A nanobody against a fungal RlpA-like double-psi beta-barrel domain

The starting design was a nanobody that sat against an RlpA-like protein from Agaricomycetes, mainly through its CDR3 loop. All structures and binding effects described here were inferred by computation, not observed. Residues are numbered sequentially along each chain, not by an antibody scheme.

Target sequence: MQFSMIAKFALLSLAASFAHGTPLASGEGQLERRQSYSNARMTWYNADGTGSCGNTVTNSEYIVALDSALYDSGAHCGKSITIEYDGKTAQATIADECPGCPSGGLDLTESLFEHFASLDVGVIYGDWYYN

Starting nanobody: QVQLVESGGGLVQAGGSLRLSCAASGSISSDNVMGWYRQAPGKQRELVATITSGGSTDYADSVKGRFTISRDNAKNTVYLQMNSLKPEDTAVYYCRHYDYLRGGHKYYWGQGTQVTVSS

Here is the predicted structure of the unmutated complex.
């Protein structure tokens, strides 16, 4: 008779999201307050001129353009992010909109991209989060 | 290396319509995105609508159902049909062009065209 308290543990495998740049979902441990994006597509562009946030930007600054959904009509203009790729990190500022970027994707200034890889690489996939 | 020429702005009464055009010339790839932004005095530029060379469109919530973006790929020209105009649509409207290439692309702006909607 007796008691027993055997909880049968059924493992549900969660299908990982394959949408690159999608925020990571955590079932436990809740990583509040800091949205992060993994394996996000990152390209580079010639940023000299006025960005969509209204400020003048240069290729030597560390700035990024967000995809249109995350850009959200400029709601994140001026915010700082951290980018990680291949063991390297950099901080950058949101200053532009990239309508051609996929969800969670970034378009980096030339100097910022060069911090991570040669411009000839063209596209890298890294992680980023709001600071 | 890409030049953008906007036209079609002007003064119109509330409830009226305007059609903006933006012709792109120069070194234009076949795979690009064109769009319209607007900027009212004292405000940031905001995206109004985009269209890919394949015809996929996106709109700001504030203009959905009233504005229609379209393009003529043979002329590299994008259009913004603006219907049911309201005084809050008053702004300078800017055309923007993006090459949809891997790395090395540039974003371009036109000079802008004024749209004024009187009440």

In CDR3, Gly104 and His105 made backbone hydrogen bonds with target Trp44 and Asn46. Binder His105 and Tyr107 both hydrogen-bonded to target Asp107, while binder Arg96 formed a salt bridge with target Asp96. The target loop from Glu97 to Gly100 met the nanobody's Tyr37, Leu47, Thr50, Tyr98 and Tyr100. Every edit below was made to the nanobody.

The first step combined R102D and G103M in CDR3. Arg102 had sat near the like-charged target Arg41, and Gly103 had grazed target Thr43, Trp44 and Gly122. Incorporating the pair was predicted to boost affinity greatly, and it became the running best. Asp102 found no steady partner, while Met103 packed against target Trp44, Asp120 and Gly122. Relieved repulsion and added packing could both have helped.

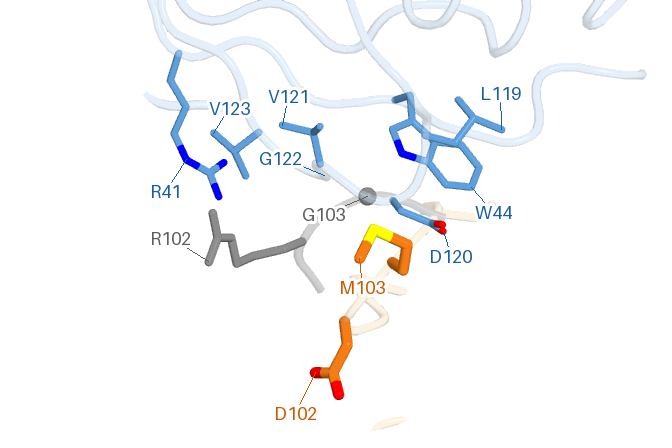
R102D and G103M near target Arg41, Trp44 and Asp120, with old side chains gray, new ones orange and target residues blue. Throughout, dashed lines are the polar contacts of just the one model drawn; the text counts only contacts that most of the models share.

Next came Y98L and Y107R. Tyr98 had rested on target Pro99; Tyr107 had lain against target Tyr45, Asp96 and Cys98 while bonding to Asp107. Scoring placed the variant far below the running best. It had no reliable pose, perhaps because neither replacement offered a flat aromatic face.

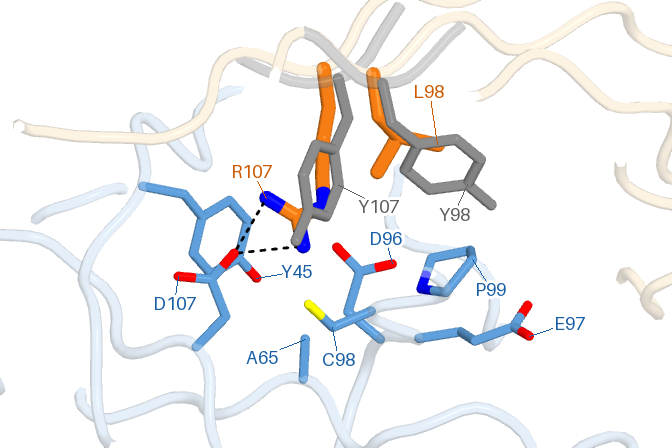
Y98L and Y107R near target Tyr45, Pro99 and Asp107.

The third step paired T50L, at the CDR2 residue touching target Pro99, with Y107F, at the tyrosine bonded to target Asp107. The prediction flagged a possible large affinity loss, and the complex could not be modelled with confidence. Phenylalanine keeps the ring but lacks the hydrogen-bonding hydroxyl, which may have mattered, as may leucine's extra bulk.

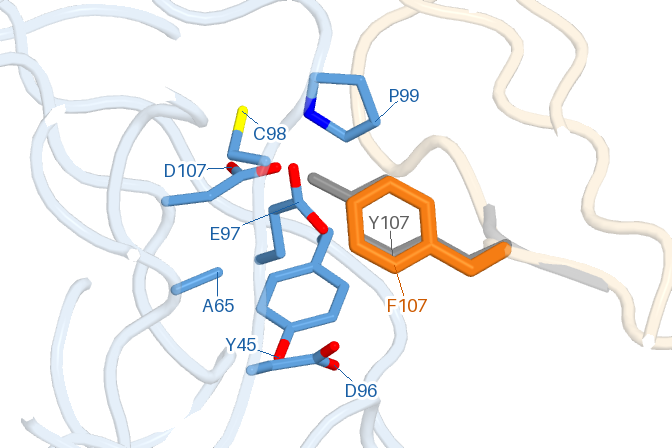
Y107F near target Tyr45, Asp96 and Asp107.

R96H and Y98F then replaced the salt-bridge partner of target Asp96 and the ring on target Pro99. Incorporating them was expected to reduce affinity sharply. No dependable pose emerged. Histidine, shorter than arginine and mostly neutral, would be a poor partner for the aspartate.

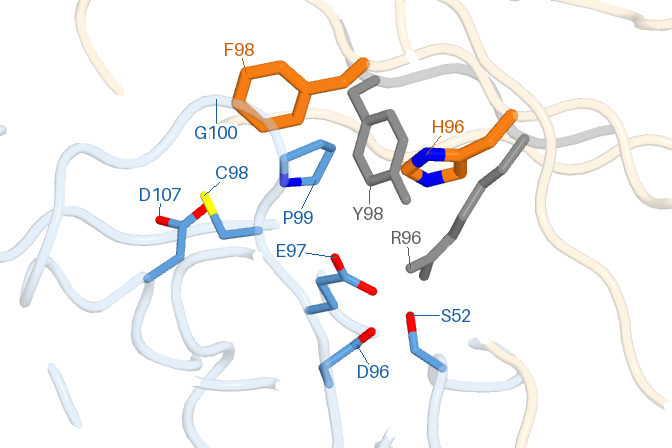
R96H and Y98F near target Asp96 and Pro99.

The fifth step made M103Y and G104S, where the methionine had covered target Trp44, Asp120 and Gly122 and the glycine had brushed Trp44. The computed ranking fell far below the running best, with the binding mode unresolved. A rigid ring or a less flexible backbone might have disturbed this part of CDR3.

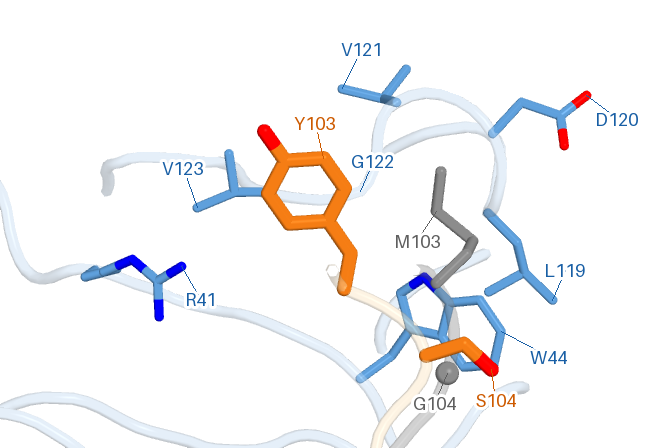
M103Y and G104S near target Trp44, Asp120 and Gly122.

R96L and Y107I altered the residues bonded to target Asp96 and Asp107, respectively. A possible severe loss of affinity was flagged, and no convincing pose was found. Hydrocarbon side chains can offer a carboxylate neither charge nor a hydrogen bond, a likely reason.

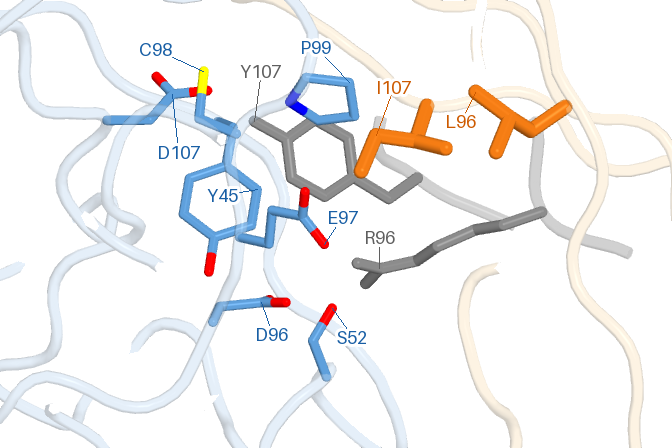
R96L and Y107I near target Asp96 and Asp107.

The seventh step joined K106S, at a lysine lying against target Asn46, to Y107R, at the tyrosine over target Tyr45. Incorporating both was predicted to weaken binding greatly, and the placement was uncertain. Positive charge near the target's aspartates apparently could not make up for the lost ring and the shortened neighbor.

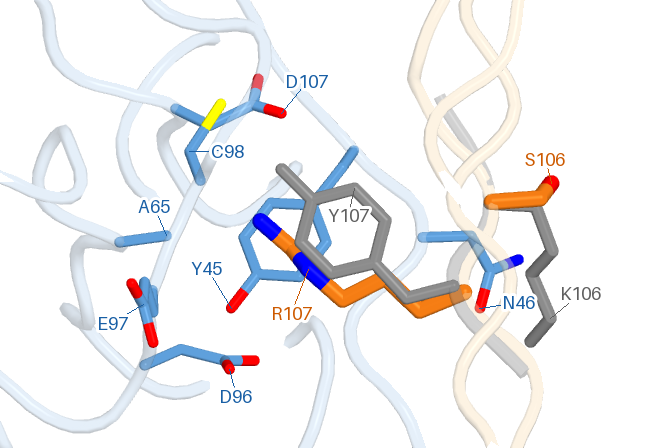
K106S and Y107R, laid onto the earlier design's pose, near target Asn46, Tyr45 and Asp107.

Y98A and K106R changed the residues resting on target Pro99 and Asn46. Scoring put this design below the running best. Arg106 kept the Asn46 contact, but Ala98 hardly reached Pro99, and binder Thr50 lost it too. Binder Tyr37 and Arg96 gained contacts with target Glu97, which seemingly did not compensate for uncovering the proline.

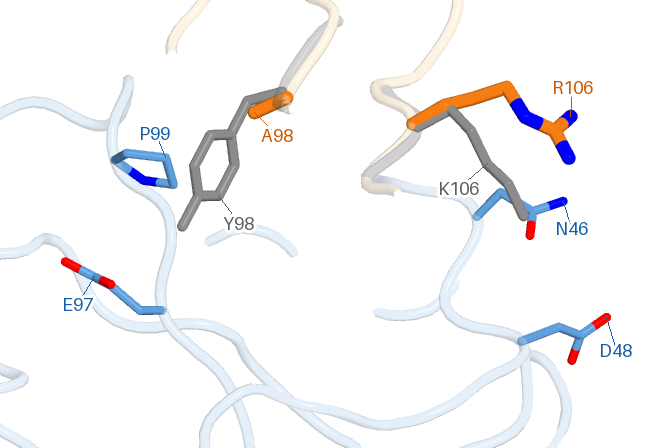
Y98A and K106R near target Pro99 and Asn46.

The ninth step introduced Y98W and Y100F. Tyr98 had touched target Pro99, while Tyr100 had packed against target Cys98 and Gly100 and bonded to the latter's backbone. The prediction flagged a possible affinity gain, and this became the running best. Trp98 stayed on Pro99 and added a hydrogen bond to the backbone of target Glu97. Phe100 kept its packing without the hydrogen bond, and binder Tyr107 lost touch with target Cys98. The indole, a broad ring with an NH donor, plausibly suited this loop, although neither edit was tested alone.

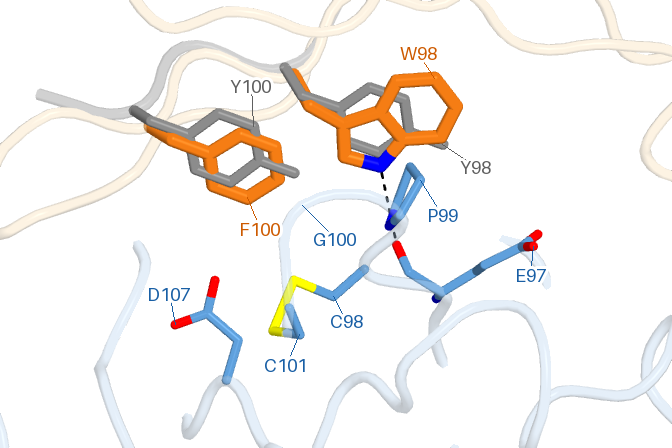
Y98W and Y100F near target Glu97, Pro99 and Gly100.

T50R and Y107I followed, at the threonine beside target Pro99 and the tyrosine bonded to target Asp107. Incorporating them was expected to cut affinity steeply, and no trustworthy pose remained. Arginine may have crowded the proline, while isoleucine lacked both ring and hydroxyl.

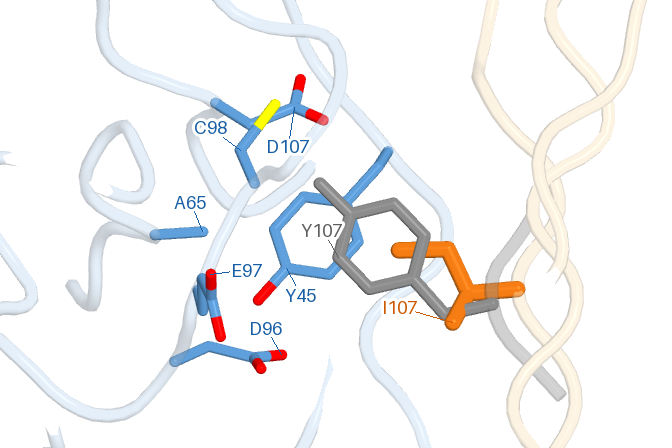
Y107I near target Tyr45, Asp96 and Asp107.

The eleventh step made W98V and G104S. The tryptophan had engaged target Glu97 and Pro99, and the glycine had skimmed target Trp44 through Asn46. The computed ranking was far below the running best. Val98 still touched Pro99 and Ser104 packed on Trp44, but the hydrogen bond to the Glu97 backbone now came from binder Arg96. Losing the indole or glycine's backbone freedom may have been costly.

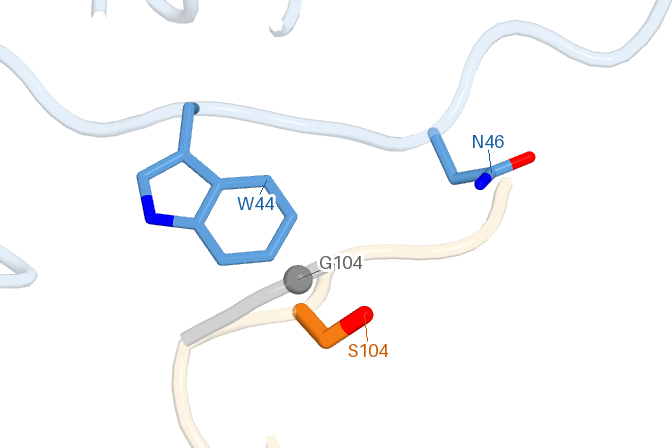
G104S near target Trp44 and Asn46.

M103L and K106R came next, replacing the methionine on target Trp44, Asp120 and Gly122 and a lysine now only grazing target Asn46. The model flagged a possible gain in affinity, making this the running best. Leu103 packed only against Asp120, Arg106 settled onto Asn46, and binder Tyr107 picked up target Ala65 and Cys98. CDR3 may have seated better overall. Since K106R had also appeared in the eighth step, that earlier decline more likely came from Y98A.

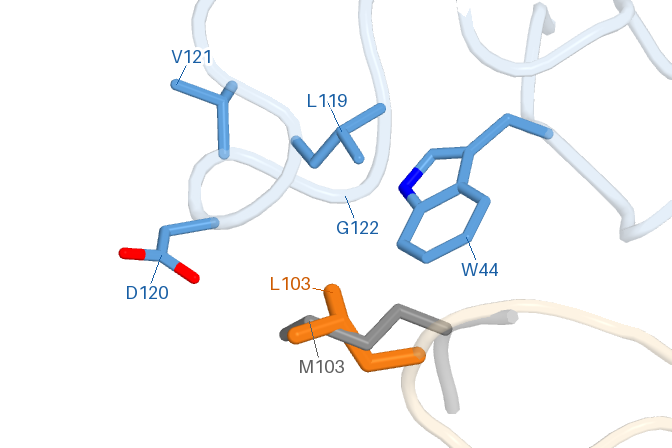
M103L near target Trp44, Asp120 and Gly122.

The thirteenth step tried W98M and G104I, at the ring on target Pro99 and the glycine beside target Trp44. Incorporating these was predicted to reduce affinity greatly, leaving the pose in doubt. Methionine lacks the indole's donor, and branched isoleucine may have strained the backbone.

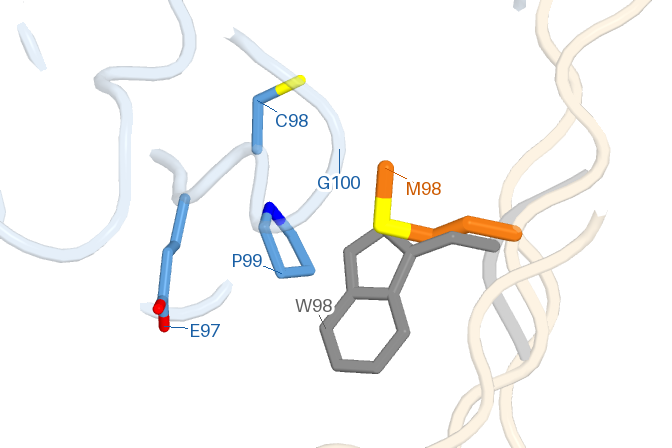
W98M near target Glu97 and Pro99.

W98F and Y107F changed the aromatic residues bonded to the target's Glu97 backbone and Asp107. Scoring placed the result far beneath the running best, without a credible pose. Both positions stayed aromatic but lost their donors, suggesting that rings alone were insufficient.

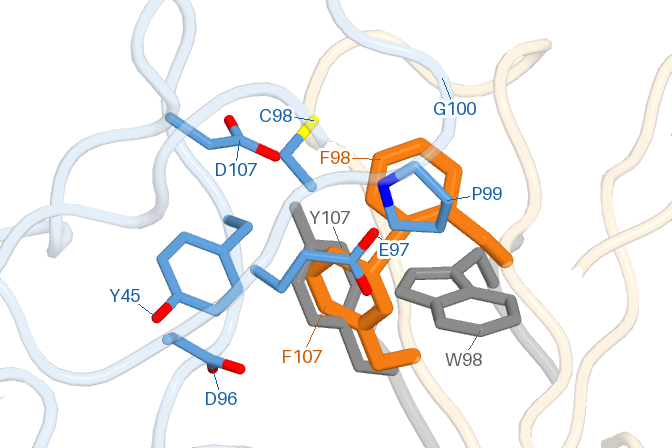
W98F and Y107F near target Glu97, Pro99 and Asp107.

The fifteenth step made H105Y and Y107N. Both old residues had packed on target Tyr45 and bonded to Asp107, and the histidine had also touched target Thr43. A possible large affinity loss was flagged, with no settled pose. The replacements could still donate hydrogen bonds, so size and geometry probably mattered too.

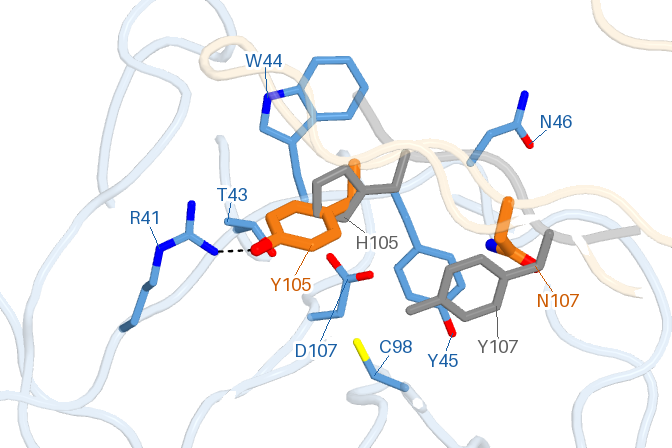
H105Y and Y107N near target Thr43, Tyr45 and Asp107.

L103I and G104S replaced the leucine on target Asp120 and the glycine near target Trp44. Incorporating them was expected to reduce affinity. Ile103 reached target Trp44, Asp120 and Gly122, and Ser104 met Trp44, while binder Tyr107 lost target Ala65. More local packing thus brought no predicted benefit, perhaps because the loop shifted.

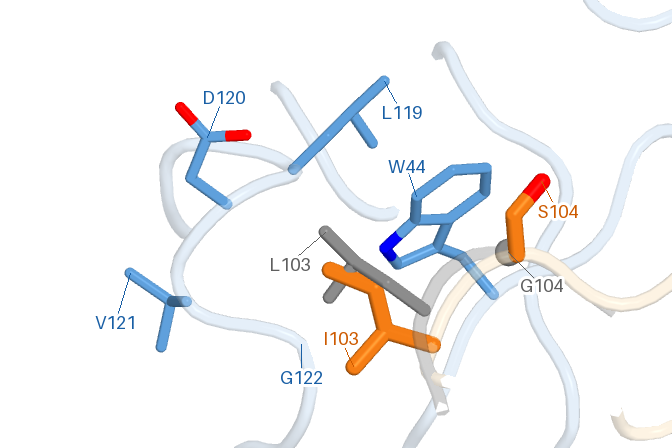
L103I and G104S near target Trp44, Asp120 and Gly122.

L103A and R106S shortened the side chains on target Asp120 and Asn46. The computed ranking dropped far below the running best. Ala103 touched only target Gly122, and Ser106 scarcely reached Asn46. Binder Leu47, Thr50 and Tyr107 lost target Glu97, Pro99 and Cys98, respectively, suggesting that the longer side chains had steadied the wider interface.

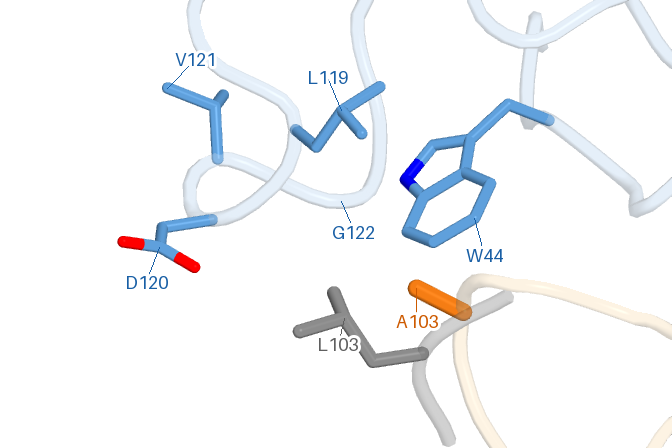
L103A near target Asp120 and Gly122.

F100L and G104S edited the ring on target Cys98 and Gly100 and the glycine by target Trp44. The prediction flagged a possible steep affinity loss and gave no firm pose. Leucine may have covered the loop poorly, though every variant with Ser104 had also ranked lower.

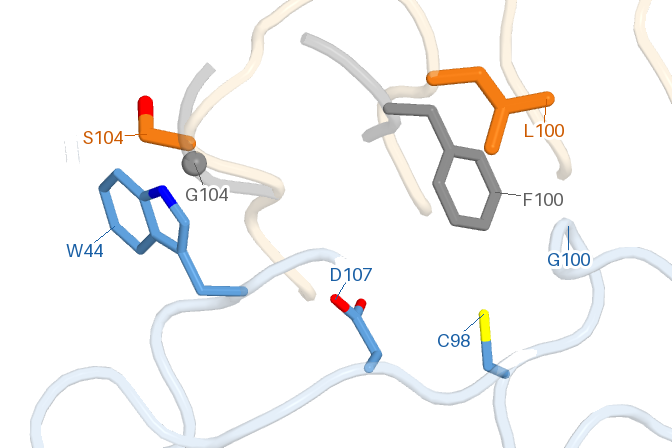
F100L and G104S near target Trp44, Cys98 and Gly100.

The best design overall came from the twelfth step and carried Y98W, Y100F, R102D, G103L and K106R. It was predicted to bind far better than the start, with a confidently modelled interface.

Final nanobody: QVQLVESGGGLVQAGGSLRLSCAASGSISSDNVMGWYRQAPGKQRELVATITSGGSTDYADSVKGRFTISRDNAKNTVYLQMNSLKPEDTAVYYCRHWDFLDLGHRYYWGQGTQVTVSS

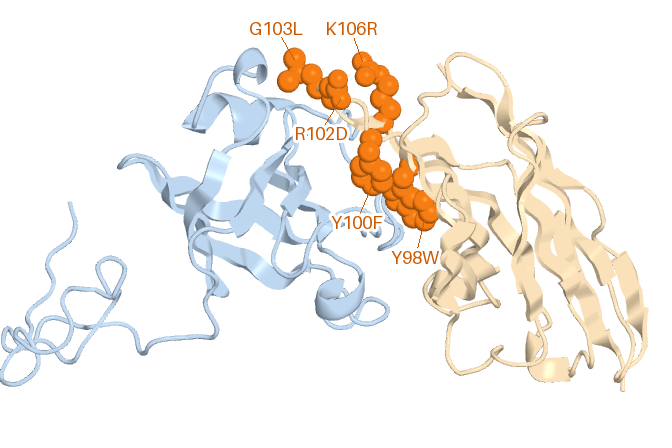
The final complex, with the target pale blue, the nanobody pale orange and side chains differing from the start as orange spheres.

The predictions favored a binder that met this target's aspartates with specific partners: Arg96 for target Asp96, and His105 and Tyr107 for target Asp107, both also resting on target Tyr45. Along the target's Glu97 to Gly100 loop, they favored tryptophan at binder position 98, an aromatic ring at 100 and the small Thr50, with framework Tyr37 and Leu47 meeting Glu97. Near the target's Trp44, they favored glycine at 104 and a medium-sized hydrophobic side chain at 103, with a long basic one at 106 against target Asn46.

The changes to avoid were replacing binder Tyr107, Gly104 or Arg96, shrinking positions 98, 103 or 106, and probably placing positive charge at 102 near target Arg41. Because edits always came in pairs, these preferences remained inferences, best supported where the same position fared alike with different partners.